How does a small helical protein hold on to a surface crowded with carboxylates? This site on dodecin from Natrialbaceae was rich in Asp and Glu, spread over a helix, strands and loops, with little hydrophobic surface between them. Such groups are well solvated, and a binder that covers them has to make up for the water they lose.

Target sequence: MTAVKVIRVMGTSEESWEDAAREAFLEASQTVDDISGINVERWTADVEDDEIVQYKATTEIAFPVEY

Starting minibinder, 88 residues: SEEEKAVEKMKEIAQKLINKAKGTSSKATVARYGREISSKILDSIANAASKKQGKMYIKLYLESRKEIFATIRKARKAEKAARKAANQ

Predicted complex (target, then binder):
Amino acid sequence: MTAVKVIRVMGTSEESWEDAAREAFLEASQTVDDISGINVERWTADVEDDEIVQYKATTEIAFPVEY
Amino acid sequence: SEEEKAVEKMKEIAQKLINKAKGTSSKATVARYGREISSKILDSIANAASKKQGKMYIKLYLESRKEIFATIRKARKAEKAARKAANQ
């Protein structure tokens, strides 16, 4: 049984929370191979002048430890 | 390499679309260019010939997003300023 490491990555988007979560995954995939899953822990947004101006998704990204 | 040439071609396409987005103050139009850029690069990621080429496309995707979202933010500010001026 291989241990699984979990890291927390926050993604952002001016379009949607789904797009923010995708950014977090793609950013992590730059340095982490074989990501096995993601969990969206929290969705938040920045608000300015009665408008949402940024979506934020805090994700937990799981991958096996290979050493 | 041929894989690097393909990524460079996509970078040129993305830059042209970013430049078009910068030529308008319409948030909706900038966002539409952004979605076109995203669609094209995500397709390239899905069809990458190697893991290395895929990572190069992902880097391009992330960089292009930063520039397009900065452009969206600028367009949103311009639309708000125009609305405020019109209401005075």

All structures and outcomes here were predicted by computation, and none was measured in an experiment.

The starting binder met the target mainly through helix 3, with help from helix 2. Each new design was made from, and compared with, the best one so far, which I call the working design.

The first design paired R65Y with K80D and was computed to be strongly unfavorable. On binder helix 3, Arg65 had formed salt bridges with target Asp19 and Glu23 and a hydrogen bond to the backbone of target Thr12, while Lys80 had paired with target Asp49 and Glu51. The variant could not be placed reliably. Removing one positive charge and reversing another probably suited these acidic patches poorly.

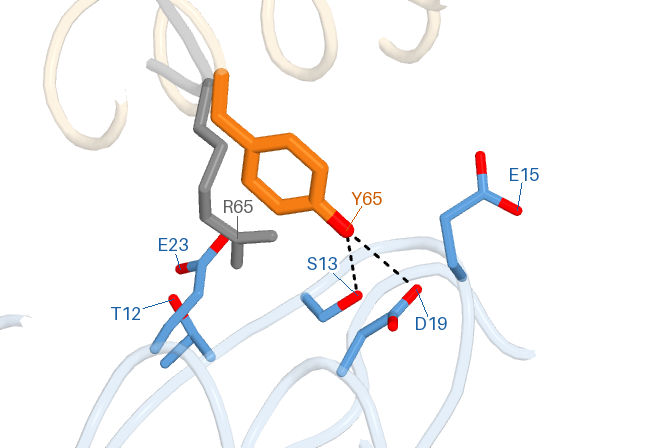
R65Y near target Thr12, Asp19 and Glu23, with the old side chain gray, the new one orange and target residues blue. The close-ups each come from a single predicted structure, whose polar contacts are dashed; a bond that most other predictions lack is treated as absent in the text.

Together, R35N and R73N were expected to reduce affinity. Binder Arg35, on helix 2, had paired with target Glu15, and binder Arg73, on helix 3, with target Glu14. No dependable structure emerged, but a short, neutral asparagine could not have replaced either salt bridge.

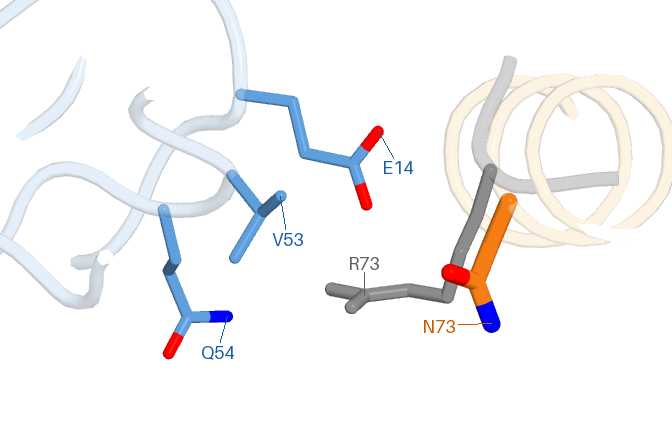
R73N beside target Glu14, Val53 and Gln54.

R65M with F69Y was predicted to destabilize the complex severely. Binder Phe69, a helical turn from Arg65, had rested against target Ser13, Glu14 and Glu15. Methionine kept a long side chain at binder position 65 but gave up its charge and hydrogen-bond donors. That was a plausible cause, though the binding geometry was uncertain and the tyrosine's share unknown.

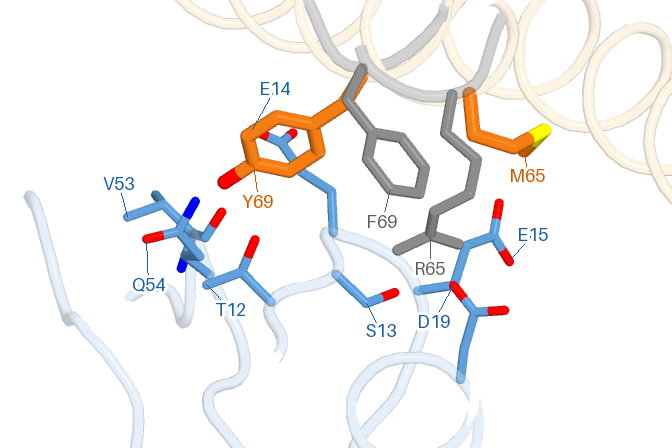
F69Y and R65M laid onto the earlier design's pose, near target Thr12, Ser13, Glu14, Glu15 and Asp19.

The single swap K51E was predicted to be harmful. Lys51, on binder helix 3, had only grazed target Asp33, but glutamate put a negative charge next to that carboxylate. Repulsion apparently mattered even at the rim of the interface.

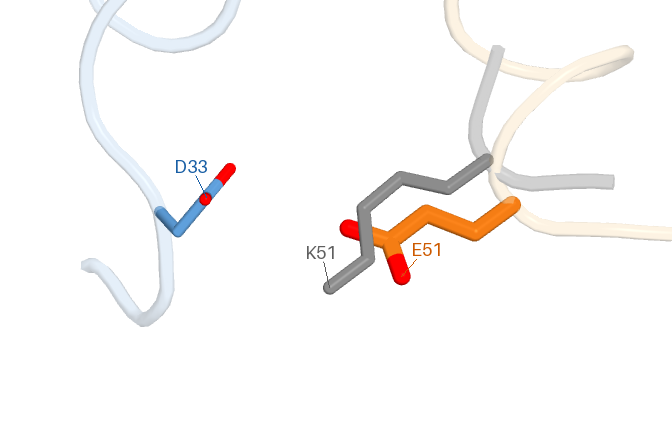
K51E next to target Asp33.

Combining R65M and F69A was expected to reduce affinity sharply. Methionine could not supply the salt bridges of binder Arg65, and alanine removed the ring that had covered target Ser13 through Glu15. Either loss could have contributed, and there was no trustworthy model of the new contacts.

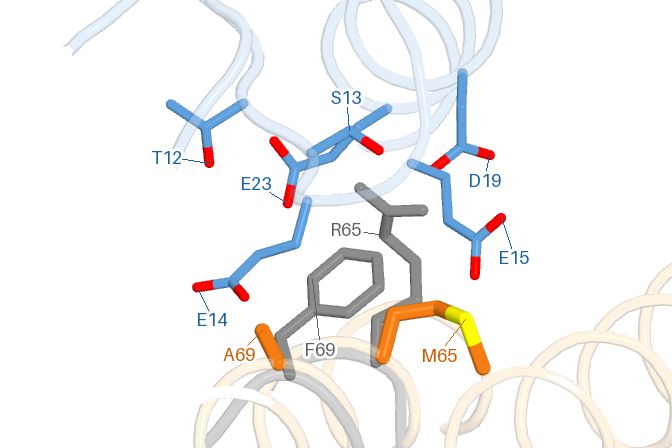
R65M and F69A overlaid on the earlier design's pose, with target Thr12 through Glu15, Asp19 and Glu23.

A31Q plus A70P was computed to be favorable, and both swaps entered the working design. On binder helix 2, Ala31 had brushed target Glu15, and the longer Gln31 lightly reached target Glu14 as well. Binder position 70 made no lasting contact before or after, and proline usually strains a helix. These small contact changes did not clearly explain the gain.

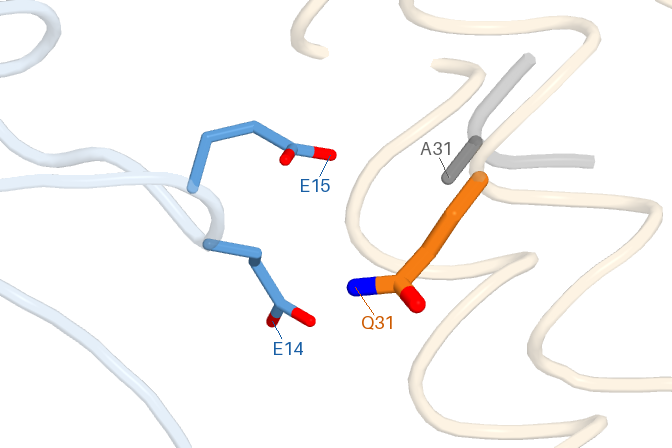
A31Q alongside target Glu14 and Glu15.

I41L was predicted to stabilize the complex and was also carried forward. Neither isoleucine nor leucine at this position on binder helix 2 touched the target consistently, so the contacts gave no explanation. Leucine's greater preference for helices may have helped the binder's own fold.

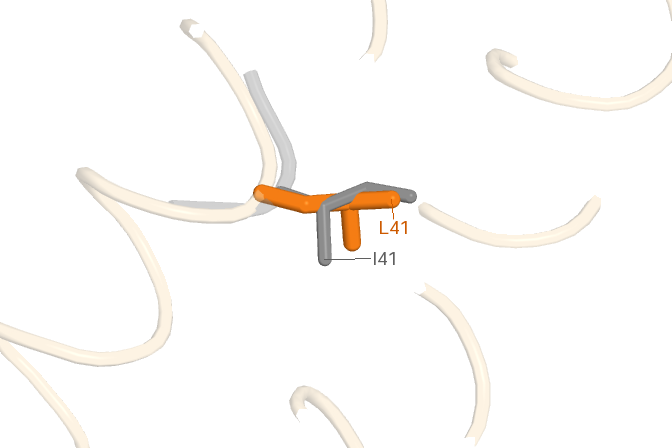
I41L, with no target residue close enough to be drawn.

Next came K27S, which was computed to be unfavorable. Lys27, on binder helix 2, had formed a salt bridge with target Glu51, whereas serine made no regular contact. Binder Arg76 also lost its salt bridges to target Glu48, Asp49 and Glu51 and turned to target Glu14, which binder Ile72 now leaned on too. The new contacts seemingly did not repay what was lost.

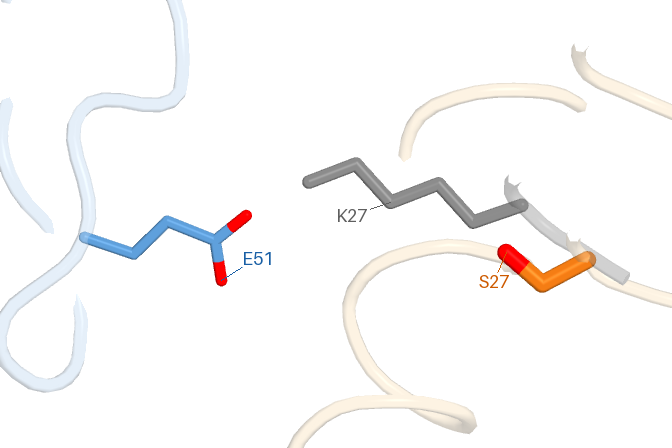
K27S with target Glu51.

The prediction for R35H with R65H was strongly harmful. The binder's arginines had engaged target Glu15, Asp19 and Glu23. Histidine is shorter and mostly uncharged at neutral pH, so it was probably a poor substitute, although the variant had no well-defined placement to inspect.

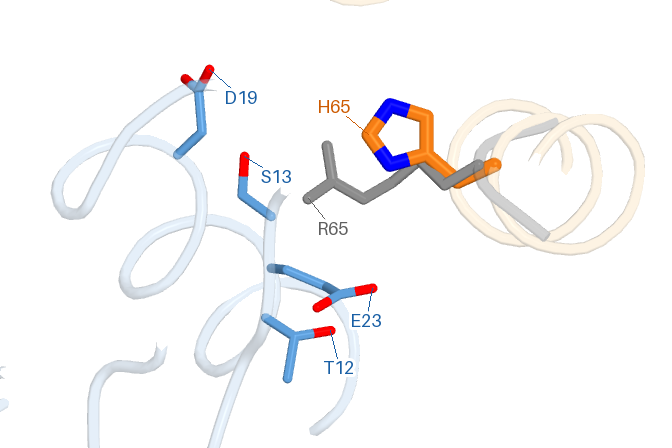
R65H among target Thr12, Ser13, Asp19 and Glu23.

R65M and F69Y, now made alongside binder Gln31, Leu41 and Pro70, were again predicted to destabilize the complex greatly. In the working design, Arg65 had kept its polar network and Phe69 lay against target Ser13 and Glu14. The variant's docking remained uncertain, and the swaps adopted in between did not rescue it.

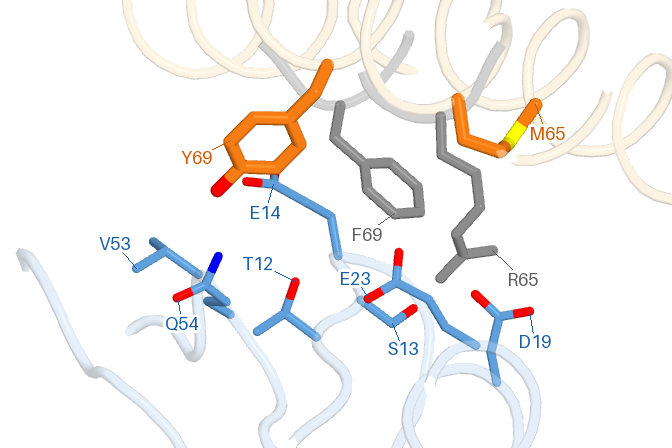
F69Y and R65M superimposed on the earlier design's pose, near target Thr12, Ser13, Glu14, Asp19 and Glu23.

A design carrying R65I and K80R was computed to be highly unfavorable. Binder Lys80 had contacted target Asp49 and Glu51, and arginine preserved its charge. With no reliable structure to check, the likelier culprit was binder Ile65, a branched hydrocarbon with no polar group to offer target Asp19 or Glu23.

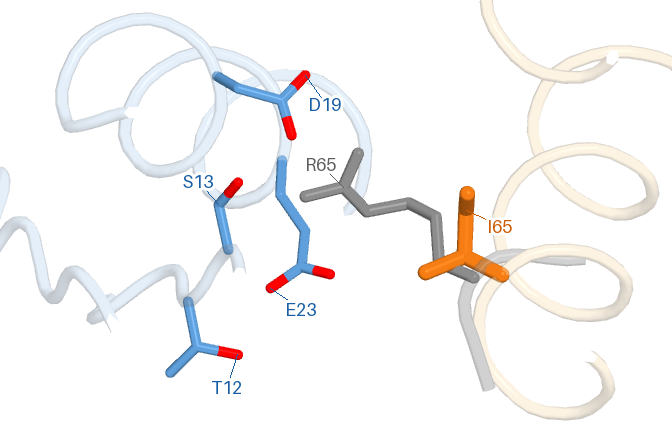
R65I laid onto the earlier design's pose, with target Thr12, Ser13, Asp19 and Glu23.

For F69E with R73H, a reduction in affinity was expected. Binder Glu69 replaced a packed ring with a negative charge close to target Glu14, while binder His73 lost the salt bridge to that same residue. Binder Tyr61 also lost a hydrogen bond to target Asp19, and binder Arg76 a salt bridge to target Asp49. Both swaps probably worsened the charge match.

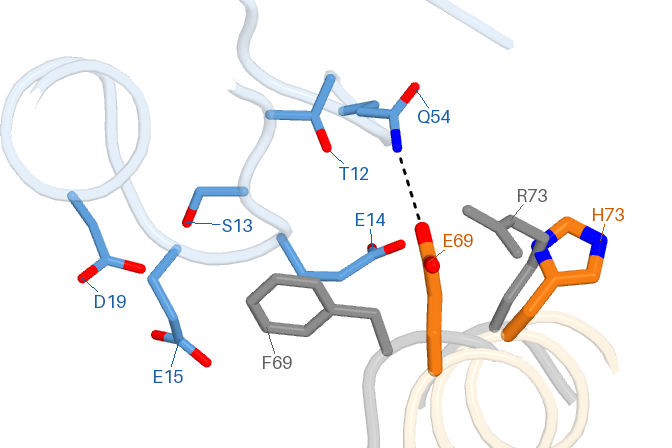
F69E and R73H near target Thr12 through Glu15, Asp19 and Gln54.

Pairing R65M with I72T was predicted to be very harmful. Ile72, on binder helix 3, had only skimmed target Glu14 and Glu15. No convincing arrangement was found for the variant, but since binder Phe69 was unchanged this time, suspicion fell more firmly on the loss of binder Arg65.

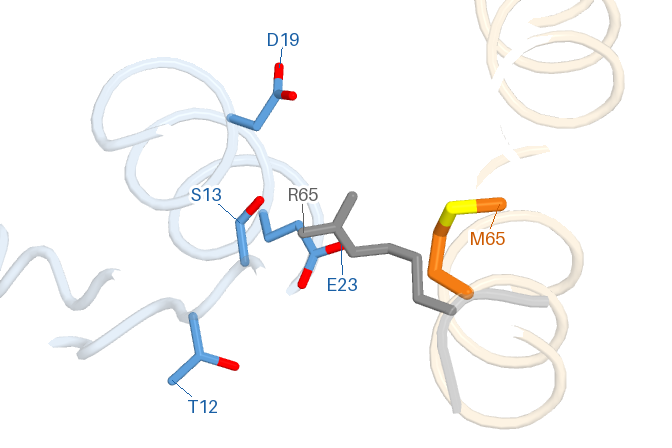
R65M beside target Thr12, Ser13, Asp19 and Glu23.

G23K and A46E together were predicted to be harmless but brought no clear benefit, so they were not kept. These positions, on binder helices 1 and 2 respectively, had no persistent target contact before or after, which probably explained why new charges were tolerated.

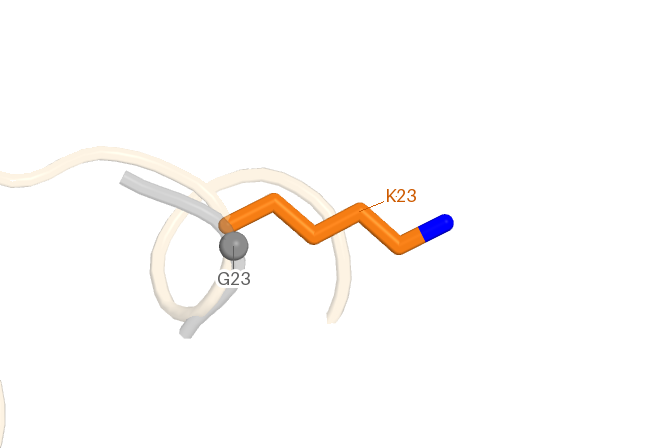
G23K, with no target residue near enough to show.

With K51D and R76N, affinity was expected to fall steeply. Arg76, on binder helix 3, had bridged to target Glu48, Asp49 and Glu51 while lying against target Val53. Asparagine lacked its reach and charge, and binder Asp51 may have repelled target Asp33, though the modelled complex was too uncertain to show this.

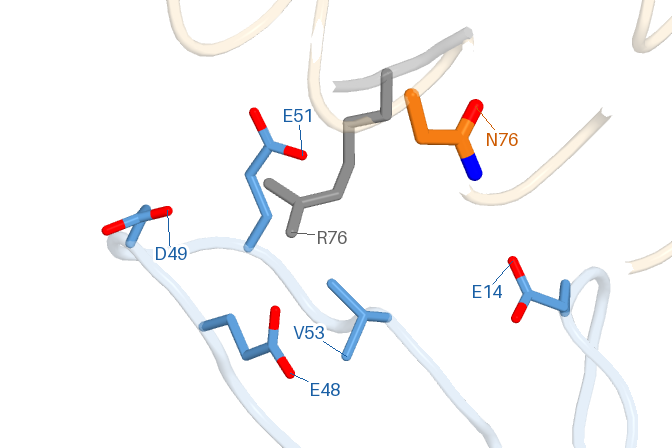
R76N overlaid on the earlier design's pose, near target Glu48, Asp49, Glu51 and Val53.

S44K with R65K was computed to be unfavorable. Position 44, on binder helix 2, stayed out of steady contact. Binder Lys65 retained the bonds to target Thr12, Asp19 and Glu23 but lost arginine's packing against the last of these. Binder Phe69 also slipped off target Ser13, although other contacts formed elsewhere. The penalty was milder than in the other designs that replaced binder Arg65, suggesting that charge did part of that residue's job.

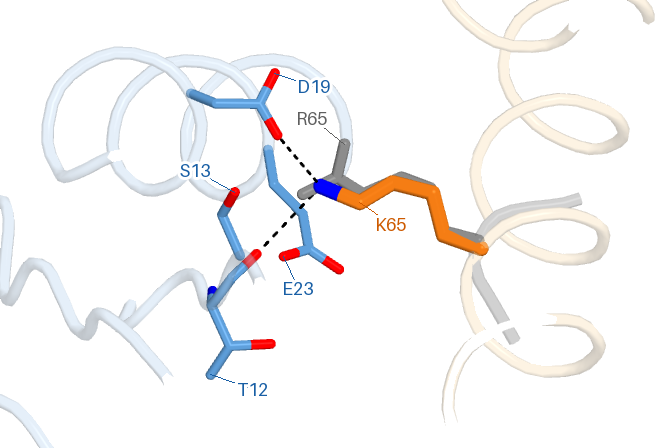
R65K with target Thr12, Ser13, Asp19 and Glu23.

F69K combined with T71A was expected to enhance affinity, and both swaps were kept. Where binder Phe69 had simply rested on target Ser13 and Glu14, the lysine hydrogen-bonded to the backbone and side chain of target Thr12, formed a salt bridge with target Glu23 and still lay against target Glu14. Binder Ile72 settled onto target Glu14 too, while binder Tyr61 lost its hydrogen bond to target Asp19. Position 71 on binder helix 3 had no stable contact either way, so the lysine was the likelier source of the gain, though it was never tested alone.

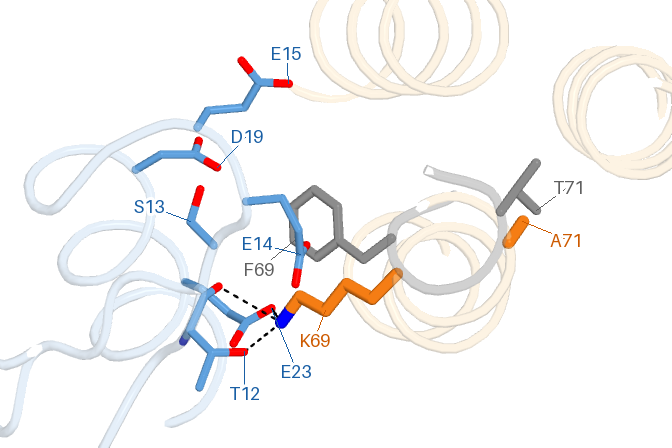
F69K and T71A with target Thr12 through Glu15, Asp19 and Glu23.

That design, carrying A31Q, I41L, F69K, A70P and T71A, was the best overall. It was computed to be far more favorable than the start, and its interface was predicted with confidence.

Final sequence: SEEEKAVEKMKEIAQKLINKAKGTSSKATVQRYGREISSKLLDSIANAASKKQGKMYIKLYLESRKEIKPAIRKARKAEKAARKAANQ

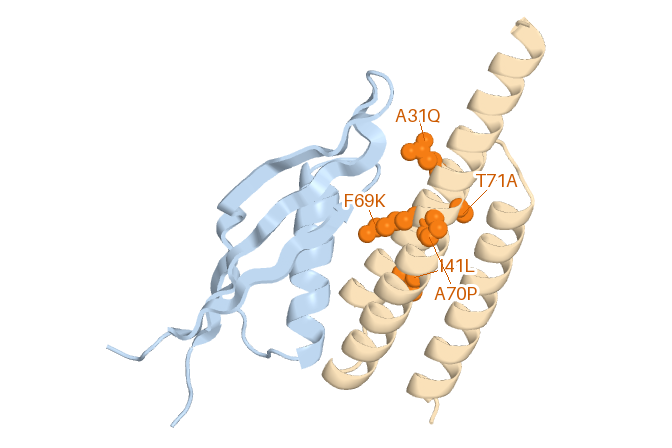
The whole final complex, with the target pale blue, the binder pale orange and side chains that differ from the start as orange spheres.

Overall, the predictions favored long, positively charged side chains facing this target's carboxylates. The strongest case was for arginine at binder position 65, reaching target Thr12, Asp19 and Glu23. Every design that replaced it fared worse, although each carried a second swap. Lysine appeared to suit binder position 69 beside it. Binder Lys27, Arg73, Arg76 and Lys80 covered the target's Glu48, Asp49 and Glu51 patch, while binder Arg35 and the neutral, polar Gln31 held target Glu15, and binder Lys55 paired with target Asp33.

Along the target's helix, the models placed bulky hydrophobic or aromatic residues: binder Leu42, Ile58, Tyr61 and Leu62 lay against target Arg22, Leu26, Glu27 and Gln30, though none of these binder residues was varied. Away from the interface, leucine was preferred to isoleucine at binder position 41. The predictions argued against trading the binder's salt-bridging residues for neutral ones, and against acidic residues near the target's own, most clearly at binder position 51 and probably at 69 and 80.